# Designing a nanobody against a PhnB-like protein

An aspartate sits on a helix of the target among alanines, a leucine and an isoleucine, a negative charge in otherwise nonpolar company. The target is a PhnB-like domain-containing protein from Rhodobacterales, and the binder is a 113-residue nanobody. Every structure and binding effect here comes from computation, with nothing measured in the laboratory.

Target sequence: MPIPYLHFQGHCAEALALYADIFGATDLQLMRYADAPDVDDTLRDPTRIIHGQLTLPDGVLMASDYPPGMTGDPQAAVSIMQVTDTLAEGRRIFAALAAGGAVVQDFGSTSFSRGFGMLRDRYGTHWMISVAAEDPLDATADA

Starting nanobody: DVQLQASGGGSVQAGGSLRLSCVASQNLPLSDSAGWYRQVPGSQRERVALIFRDITDYAGSVEGRFTISRDNAKNSIYLQMNNLKPEDSAVYYCRASKDKIYWGQGTQVTVSS

Backbone model:
């Protein structure tokens, strides 16, 4: 199963902590460059994250900051899609991620979803939030 | 040392109210985001309320009855629980994230019919 791996420019710790709260993560682990066992002393930094991992009820999200002193590529041309079971959950997640960021497409009904929206959060991560389709073959009703 | 300390649980009749408090050590600021979760034995912890900056979020089962609030000066969050129902009986935990997920010790809420 592929796992999204995000690259941040120094805000990995803050971003993963935010996502942990929004998505109700079951675990959050961060390793700073300063604490890494096999890192050159010139790269030791107390704020930048060499590896971070977020365990969600239904998946895993990984991330890091680029090494101290390095400017890497920003996140671009990729979105993480979060599917939700209900409109209420979708609206709540969309609003929480959009705070301090930019809305690309307001959360609302579309031809393919009863709730869909697109945003870039304040850390640069692009999200699509979509409510699960009520597939005729899906016996689970979503209210 | 990072600590979350929850309090304010107790027994109450259905229709009653309780207010939960959670105080965090200063090296775990609750000024950005924090929340309340609850757990019935044998079940997973479920989110009850989240406060993130100026946004609050509630589980559908408690919306309109529970209110989360924050006092930054005391590094504290609160959960005002009104019109309590027997199904609200659970251990309530406060939670915050920083370098890992921090949980309070939990406080028992028991609502009798």
């Amino acid at each position: 199963m592929p796992i999204p791996y995000l690259h941040f420019q120094g805000h990995c710790a803050e971003a993963l902590a935010l996502y942990a709260d929004i998505f109700g993560a079951t675990d959050l682990q961060l390793m700073r460059y300063a604490d890494a066992p096999d890192v050159d002393d010139t790269l030791r930094d107390p704020t930048r994250i060499i590896h971070g991992q977020l365990t969600l009820p239904d998946g895993v999200l990984m991330a890091s900051d680029y090494p101290p002193g390095m400017t890497g590529d920003p996140q671009a041309a990729v979105s993480i899609m979060q599917v939700t079971d209900t409109l209420a959950e979708g609206r709540r997640i969309f609003a929480a991620l959009a705070a301090g960021g930019a809305v690309v497409q307001d959360f609302g009904s579309t031809s393919f979803s009863r709730g869909f929206g697109m945003l870039r959060d304040r850390y640069g991560t692009h999200w699509m939030i979509s409510v699960a389709a009520e597939d005729p073959l899906d016996a689970t009703a979503d209210a | 040392d990072v600590q979350l300390q929850a309090s304010g649980g107790g027994s109450v009749q259905a229709g009653g109210s309780l207010r939960l408090s959670c105080v965090a050590s200063q090296n775990l600021p609750l000024s950005d985001s924090a929340g309340w979760y609850r757990q019935v034995p044998g079940s997973q912890r479920e989110r009850v309320a989240l406060i993130f900056r100026d946004i609050t979020d509630y589980a559908g089962s408690v919306e309109g009855r529970f209110t989360i609030s924050r006092d930054n000066a005391k590094n504290s969050i609160y959960l005002q629980m009104n019109n309590l129902k027997p199904e609200d009986s659970a251990v309530y935990y406060c939670r915050a994230s920083k370098d890992k997920i921090y949980w309070g010790q939990g406080t028992q809420v028991t609502v009798s019919s």

Residues are numbered sequentially along each chain, without an antibody numbering scheme. At the start, the binder's S33 in CDR1 and S97 in CDR3 hydrogen-bond to that aspartate, target D21, and binder R95 hydrogen-bonds to the backbone of target A20 and A25. CDR2 reaches toward target R92 on another helix, while CDR3 lies along a strand.

All mutations are in the binder. Each variant is compared with its parent, the best design so far, which is initially the starting nanobody.

## D57N

D57N is predicted to bind much more weakly. In the parent, D57 in CDR2 lies against target R92 and forms a salt bridge with it. Asparagine keeps nearly the same shape but has no charge, and the variant finds no reliable pose. This suggests that the charge pairing helps locate CDR2.

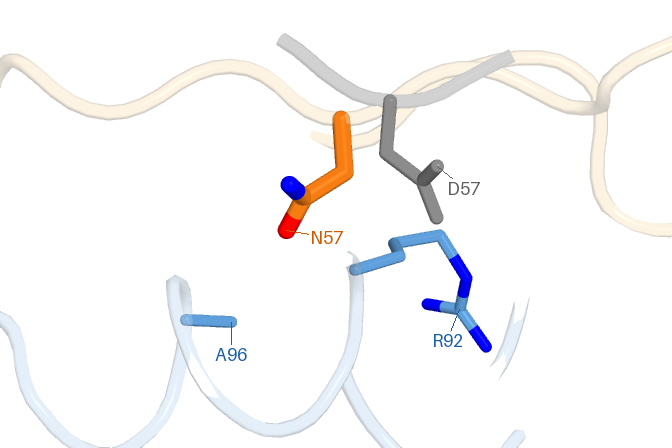
D57N beside target R92 and A96, with the old side chain in gray, the new one in orange and target residues in blue. Only one of the repeated predictions is pictured each time, with dashes for its possible hydrogen bonds; the text goes by what most predictions agree on, which may be fewer bonds.

## S33L, F52R and D99A

Together, S33L, F52R and D99A are predicted to bind far more weakly. Leucine cannot make S33's hydrogen bond to target D21. Arginine brings a charge to where F52, in CDR2, rests on the nonpolar target residues L18 and A99. The binder's D99, in CDR3, only grazes target L28 to L30. The variant's placement is uncertain, and no single mutation can be blamed.

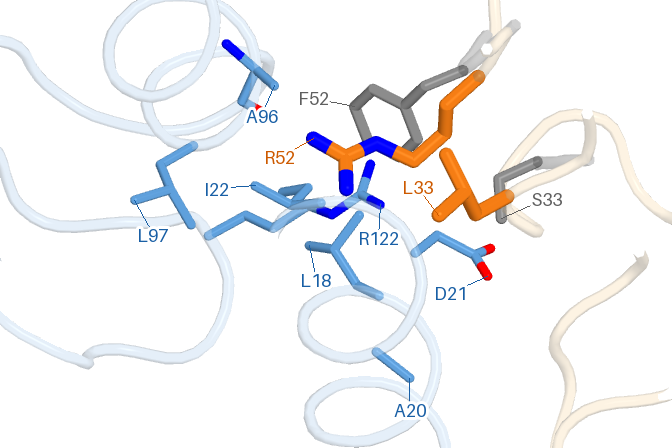
F52R and S33L, laid onto the parent's pose, near target L18, D21, I22 and R122.

## I101Y

With I101Y, predicted binding is much weaker. I101 in CDR3 lies along target A25, T26, D27 and L28, where a loop runs into a strand. Tyrosine yields no dependable pose, perhaps because its long, rigid ring cannot follow the surface that isoleucine covers.

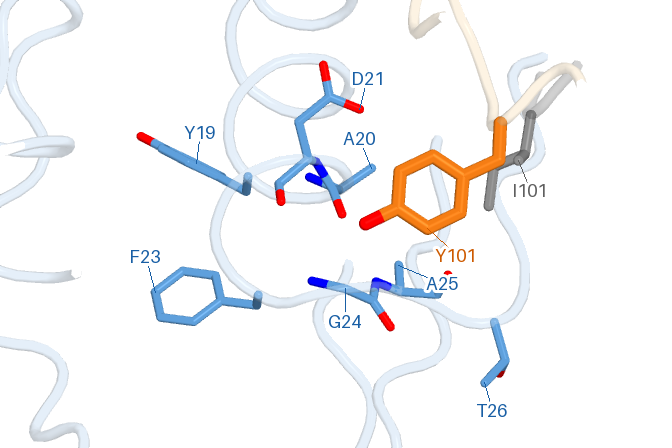
I101Y, laid onto the parent's pose, near target G24, A25 and T26.

## D99E

The D99E variant is predicted to bind more weakly. Glutamate preserves the charge and adds one methylene group, yet the complex is no longer placed with confidence. D99's faint contact with target L28, Q29 and L30 does not explain this sensitivity.

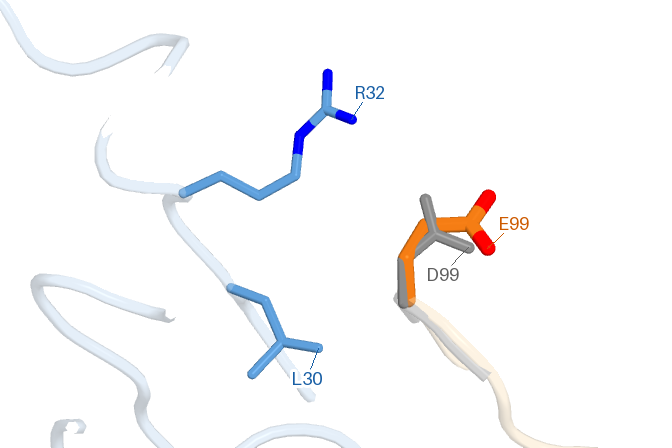
D99E near target L30 and R32.

## D57Y

Predicted binding is weaker for D57Y. An aromatic ring can stack against arginine, but it cannot reproduce the salt bridge with target R92, and no convincing pose emerges. As with asparagine, the missing negative charge is a plausible cause.

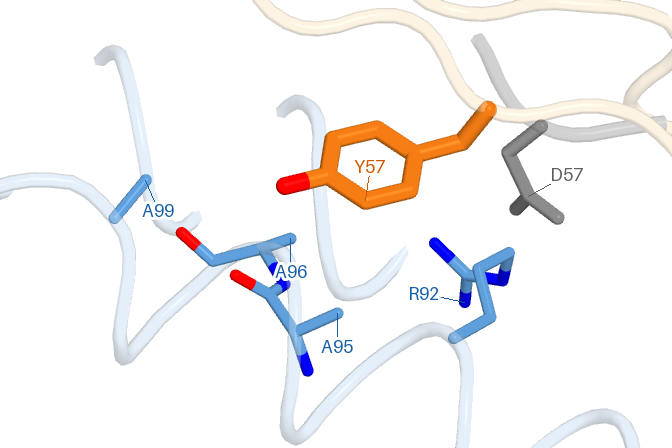
D57Y near target R92, A95, A96 and A99.

## S97M

S97M gives a design expected to bind much more weakly. The small S97 sits against target A17 while hydrogen-bonding to D21. Methionine has no hydroxyl and needs more room next to the helix. Either could account for the lack of a settled pose.

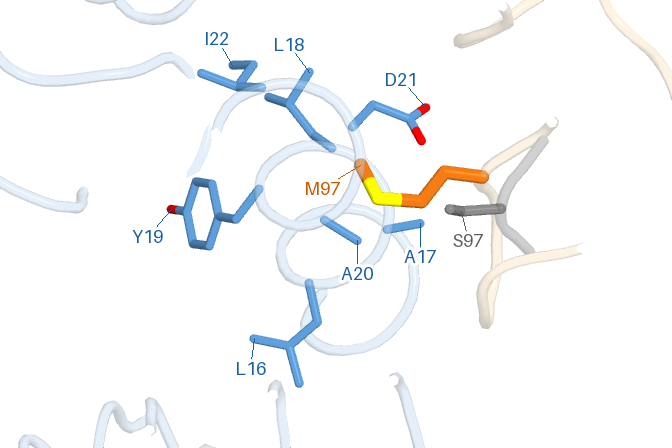
S97M, laid onto the parent's pose, beside target A17, A20 and D21.

## I101P

The prediction for I101P is far weaker binding. Proline is nonpolar, but it has less reach than isoleucine, restricts the backbone and lacks an amide hydrogen. It may disturb both the shape of CDR3 and its fit along target A25 to L28, although the pose is too uncertain to tell.

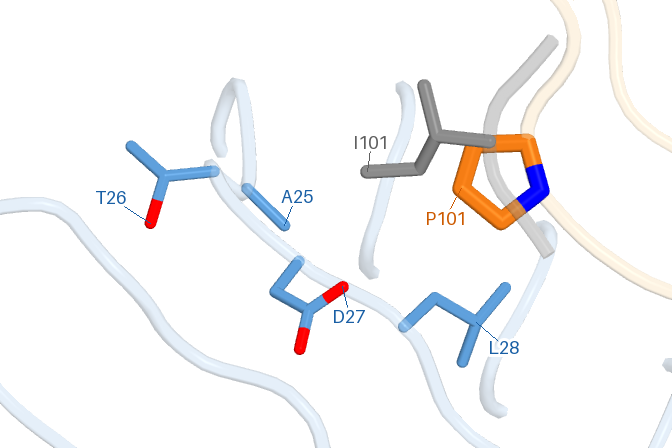
I101P, laid onto the parent's pose, beside target A25 to L28.

## I101K

I101K is also predicted to bind much more weakly. Lysine might in principle pair with target D27, but no trustworthy pose appears. Taken with tyrosine and proline, this suggests that the strand suits isoleucine's branched, nonpolar shape.

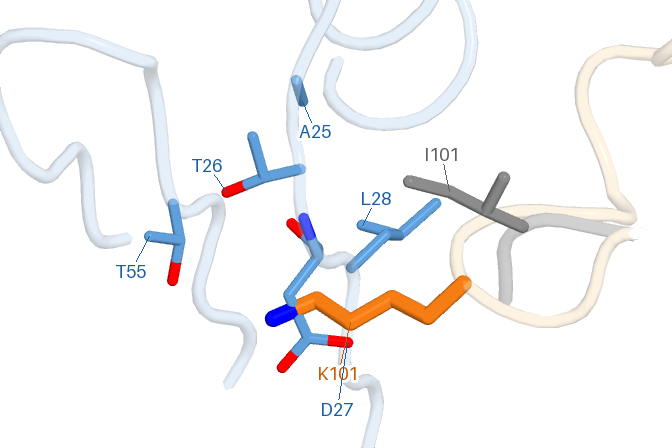
I101K, laid onto the parent's pose, near target T26, D27 and L28.

## K100W

With K100W, the nanobody is predicted to bind far more weakly. K100 in CDR3 only brushes target L28, so there is little direct contact to lose. The variant nevertheless has no well-defined pose. Tryptophan's bulk or the loss of positive charge may matter, but the contacts do not settle it.

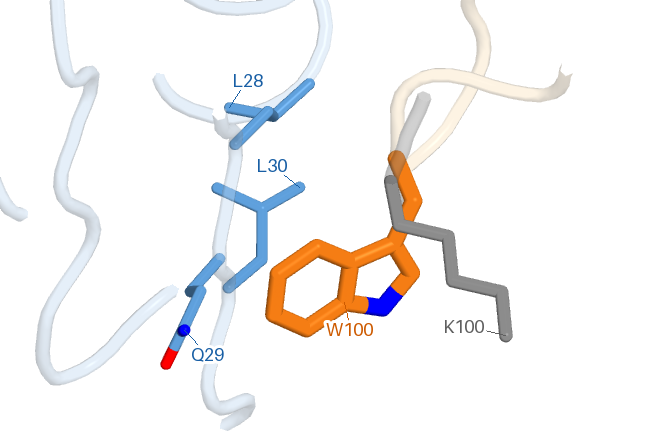
K100W, laid onto the parent's pose, near target L28, Q29 and L30.

## F52V

F52V is predicted to bind much more tightly. Where phenylalanine rests on target L18 and A99, valine rests on target A96, and the neighboring binder residue R53 gains contact with target A99. The smaller nonpolar side chain may let CDR2 settle more comfortably against the helix. This variant becomes the parent.

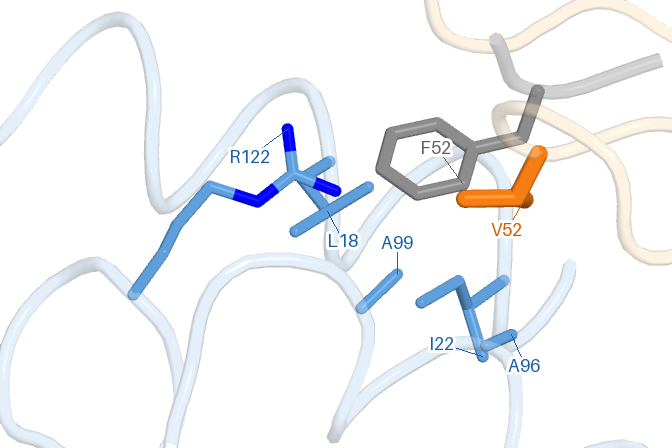
F52V among target L18, I22, A96 and A99.

## S33T

Against the new parent, S33T is predicted to bind far more weakly. Threonine still touches target D21 and hydrogen-bonds to it, but binder R53 loses its contact with target A99. The added methyl group may shift the fit, though these contacts hardly explain so large an effect. Keeping a hydrogen bond does not guarantee an equivalent interface.

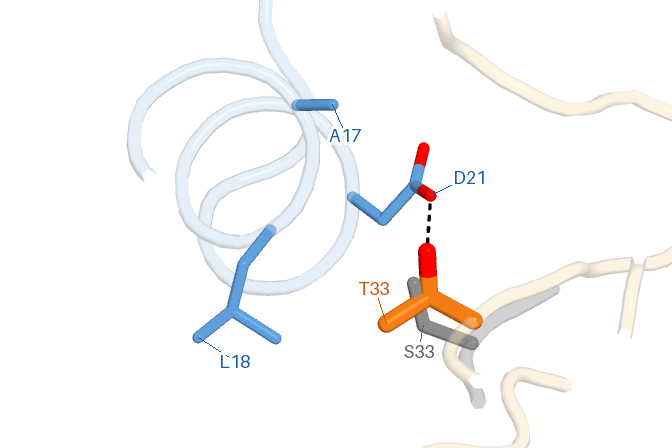
S33T beside target A17, L18 and D21.

## S33N

S33N likewise gives much weaker predicted binding. Asparagine can donate a hydrogen bond, but from farther out than the serine hydroxyl that meets target D21. No reliable pose results, so this parent's arrangement may leave little room for a larger residue.

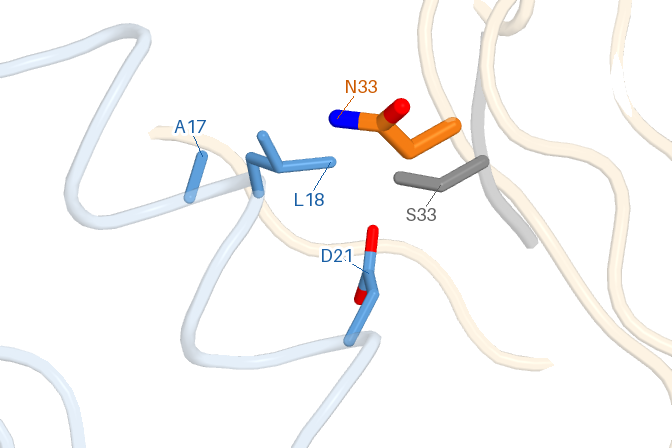
S33N next to target A17, L18 and D21.

## S97G

The S97G variant is expected to bind much more weakly. In this parent, S97 touches target A17 and hydrogen-bonds to D21 through both side chain and backbone. Glycine removes the hydroxyl and loosens the chain, leaving the pose unresolved. Since both a larger and a smaller residue fare badly, the hydroxyl itself probably matters.

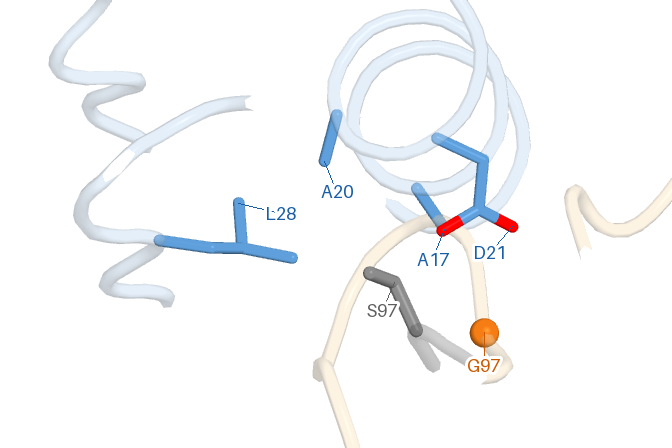
S97G, laid onto the parent's pose, near target A17, A20 and D21.

## K100R

K100R is predicted to bind more tightly. Arginine, like lysine, makes only glancing contact with target L28, so the contacts do not explain the gain. Unlike tryptophan, it keeps a flexible, positively charged side chain at the edge of the interface. The parent now carries F52V and K100R.

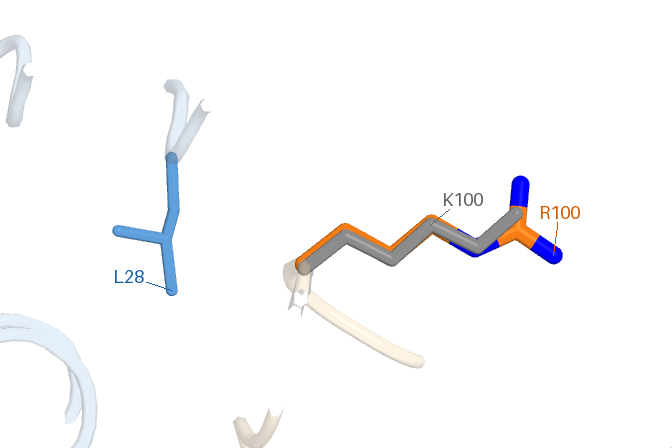
K100R near target L28.

## L30I

Binding is predicted to be weaker with L30I. Neither leucine nor isoleucine at this CDR1 position keeps a steady contact with the target. Any effect is presumably indirect, perhaps through the way branching near the backbone shapes the loop.

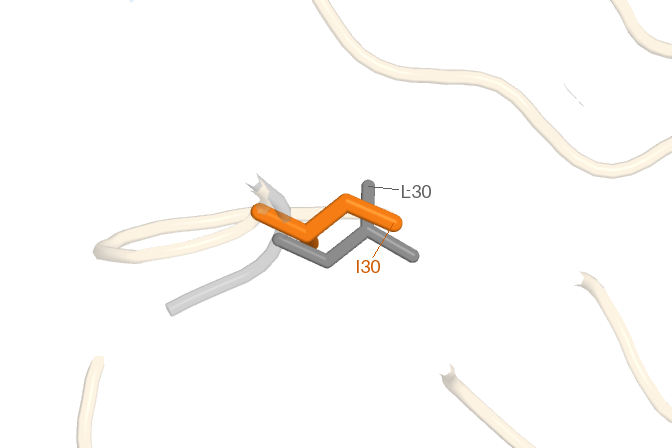
L30I, with no target residue close enough to be drawn.

## L50I, T56V and I101V

The combination of L50I, T56V and I101V is predicted to bind far more weakly. In CDR2, L50 rests on target D21 and I22, whereas isoleucine only skims D21 and R92. Valine at 56 gives up threonine's light touch on target R92, and valine at 101 scarcely reaches the strand.

The binder's framework residue R47 also loses its hydrogen bonds to the backbone of target D21 and I22, and comes close to the like-charged R92. These conservative mutations seem to loosen the interface broadly, but their shares cannot be separated.

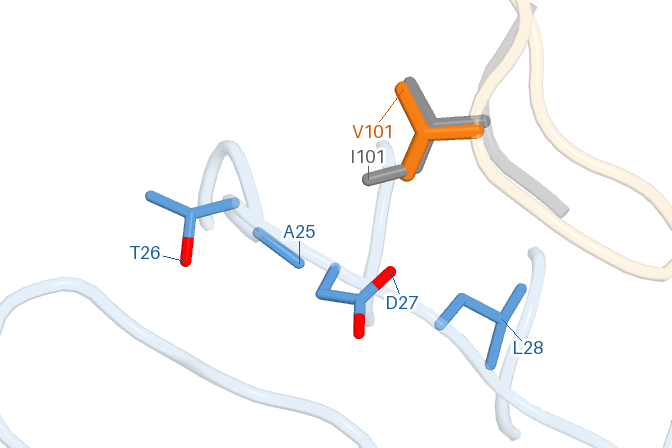
I101V beside target A25 to L28.

## R53S, D57S and S97W

Much weaker binding is predicted for R53S, D57S and S97W together. R53S removes a possible repulsion from target R122, along with R53's packing against that residue and target A99. D57S removes the charge that pairs with target R92, and S97W replaces the hydroxyl at D21 with a large ring. No credible pose remains. The last two agree with earlier losses at those positions, while the effect of R53S alone is unknown.

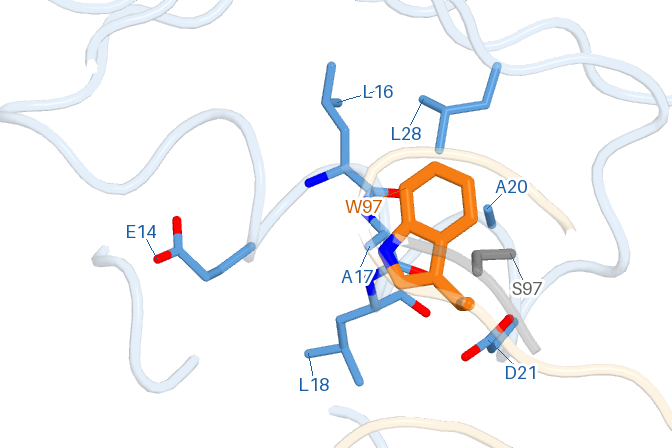
S97W, laid onto the parent's pose, near target A17, A20, D21 and L28.

## L30I, S33N and V52F

The variant with L30I, S33N and V52F is predicted to bind more tightly, and it replaces the parent. Binder I30 has no steady target contact. N33 packs against target D21 and I22 without serine's hydrogen bond, while binder S31 gains one to D21. The restored F52 lies on target A95 and A96, away from its original partners.

The framework contacts change too. Binder Y37 meets target G24, and R47 trades its hydrogen bonds to the backbone of D21 and I22 for a salt bridge with target E89. Binder D32 loses its salt bridge with target R122.

L30I and S33N each weaken predicted binding alone, and V52F reverses an earlier gain. Together they appear to support a shifted fit, so the credit belongs to the combination.

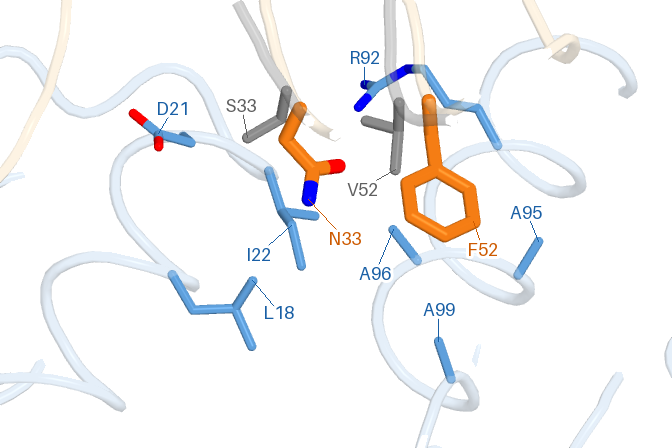
V52F and S33N, with the parent laid onto the new pose, near target D21, I22, A95 and A96.

## The final design

This last variant is the best overall. It differs from the start by L30I, S33N and K100R, has a confidently modelled interface, and is predicted to bind much more tightly than the starting nanobody.

Final sequence: DVQLQASGGGSVQAGGSLRLSCVASQNLPISDNAGWYRQVPGSQRERVALIFRDITDYAGSVEGRFTISRDNAKNSIYLQMNNLKPEDSAVYYCRASKDRIYWGQGTQVTVSS

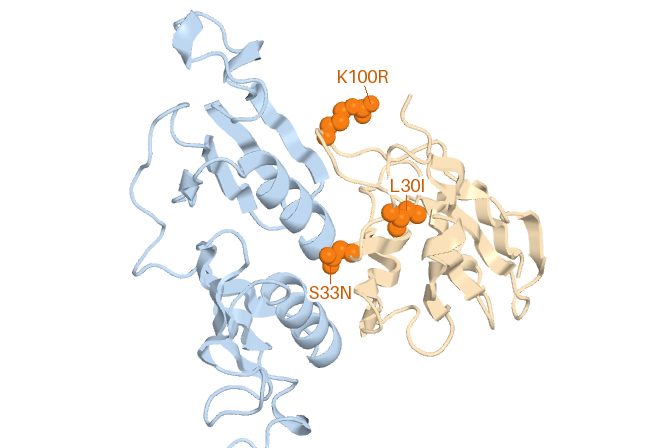
The final complex, with the target in pale blue, the binder in pale orange and side chains that differ from the start as orange spheres.

## What this target wants from a binder

The predictions favor surrounding target D21 with hydrogen-bond donors and a positive charge. In the final design, binder S31 and S97 supply the hydrogen bonds, and R95 forms a salt bridge while also bonding to the backbone of target A20 and A25. Position 97 does best as serine, whereas R95's role is inferred from its contacts alone.

On the other helix, they favor an aspartate at binder position 57 to pair with target R92, with L50 and I55 packed against the same arginine. Binder R47 pairs with target E89, although it also lies near R92's positive charge. Target A95 and A96 suit a nonpolar residue at 52. Along the strand, isoleucine is preferred at 101, and arginine at the neighboring 100.

The changes to avoid are neutralizing D57, replacing S97's hydroxyl, and putting an aromatic ring, proline or lysine at 101. Even the lightly contacting 99 and 100 are sensitive, to glutamate and tryptophan respectively. Positions 30, 33 and 52 are best judged together: the predictions favor leucine and serine alongside V52, and favor the set of I30, N33 and F52 more.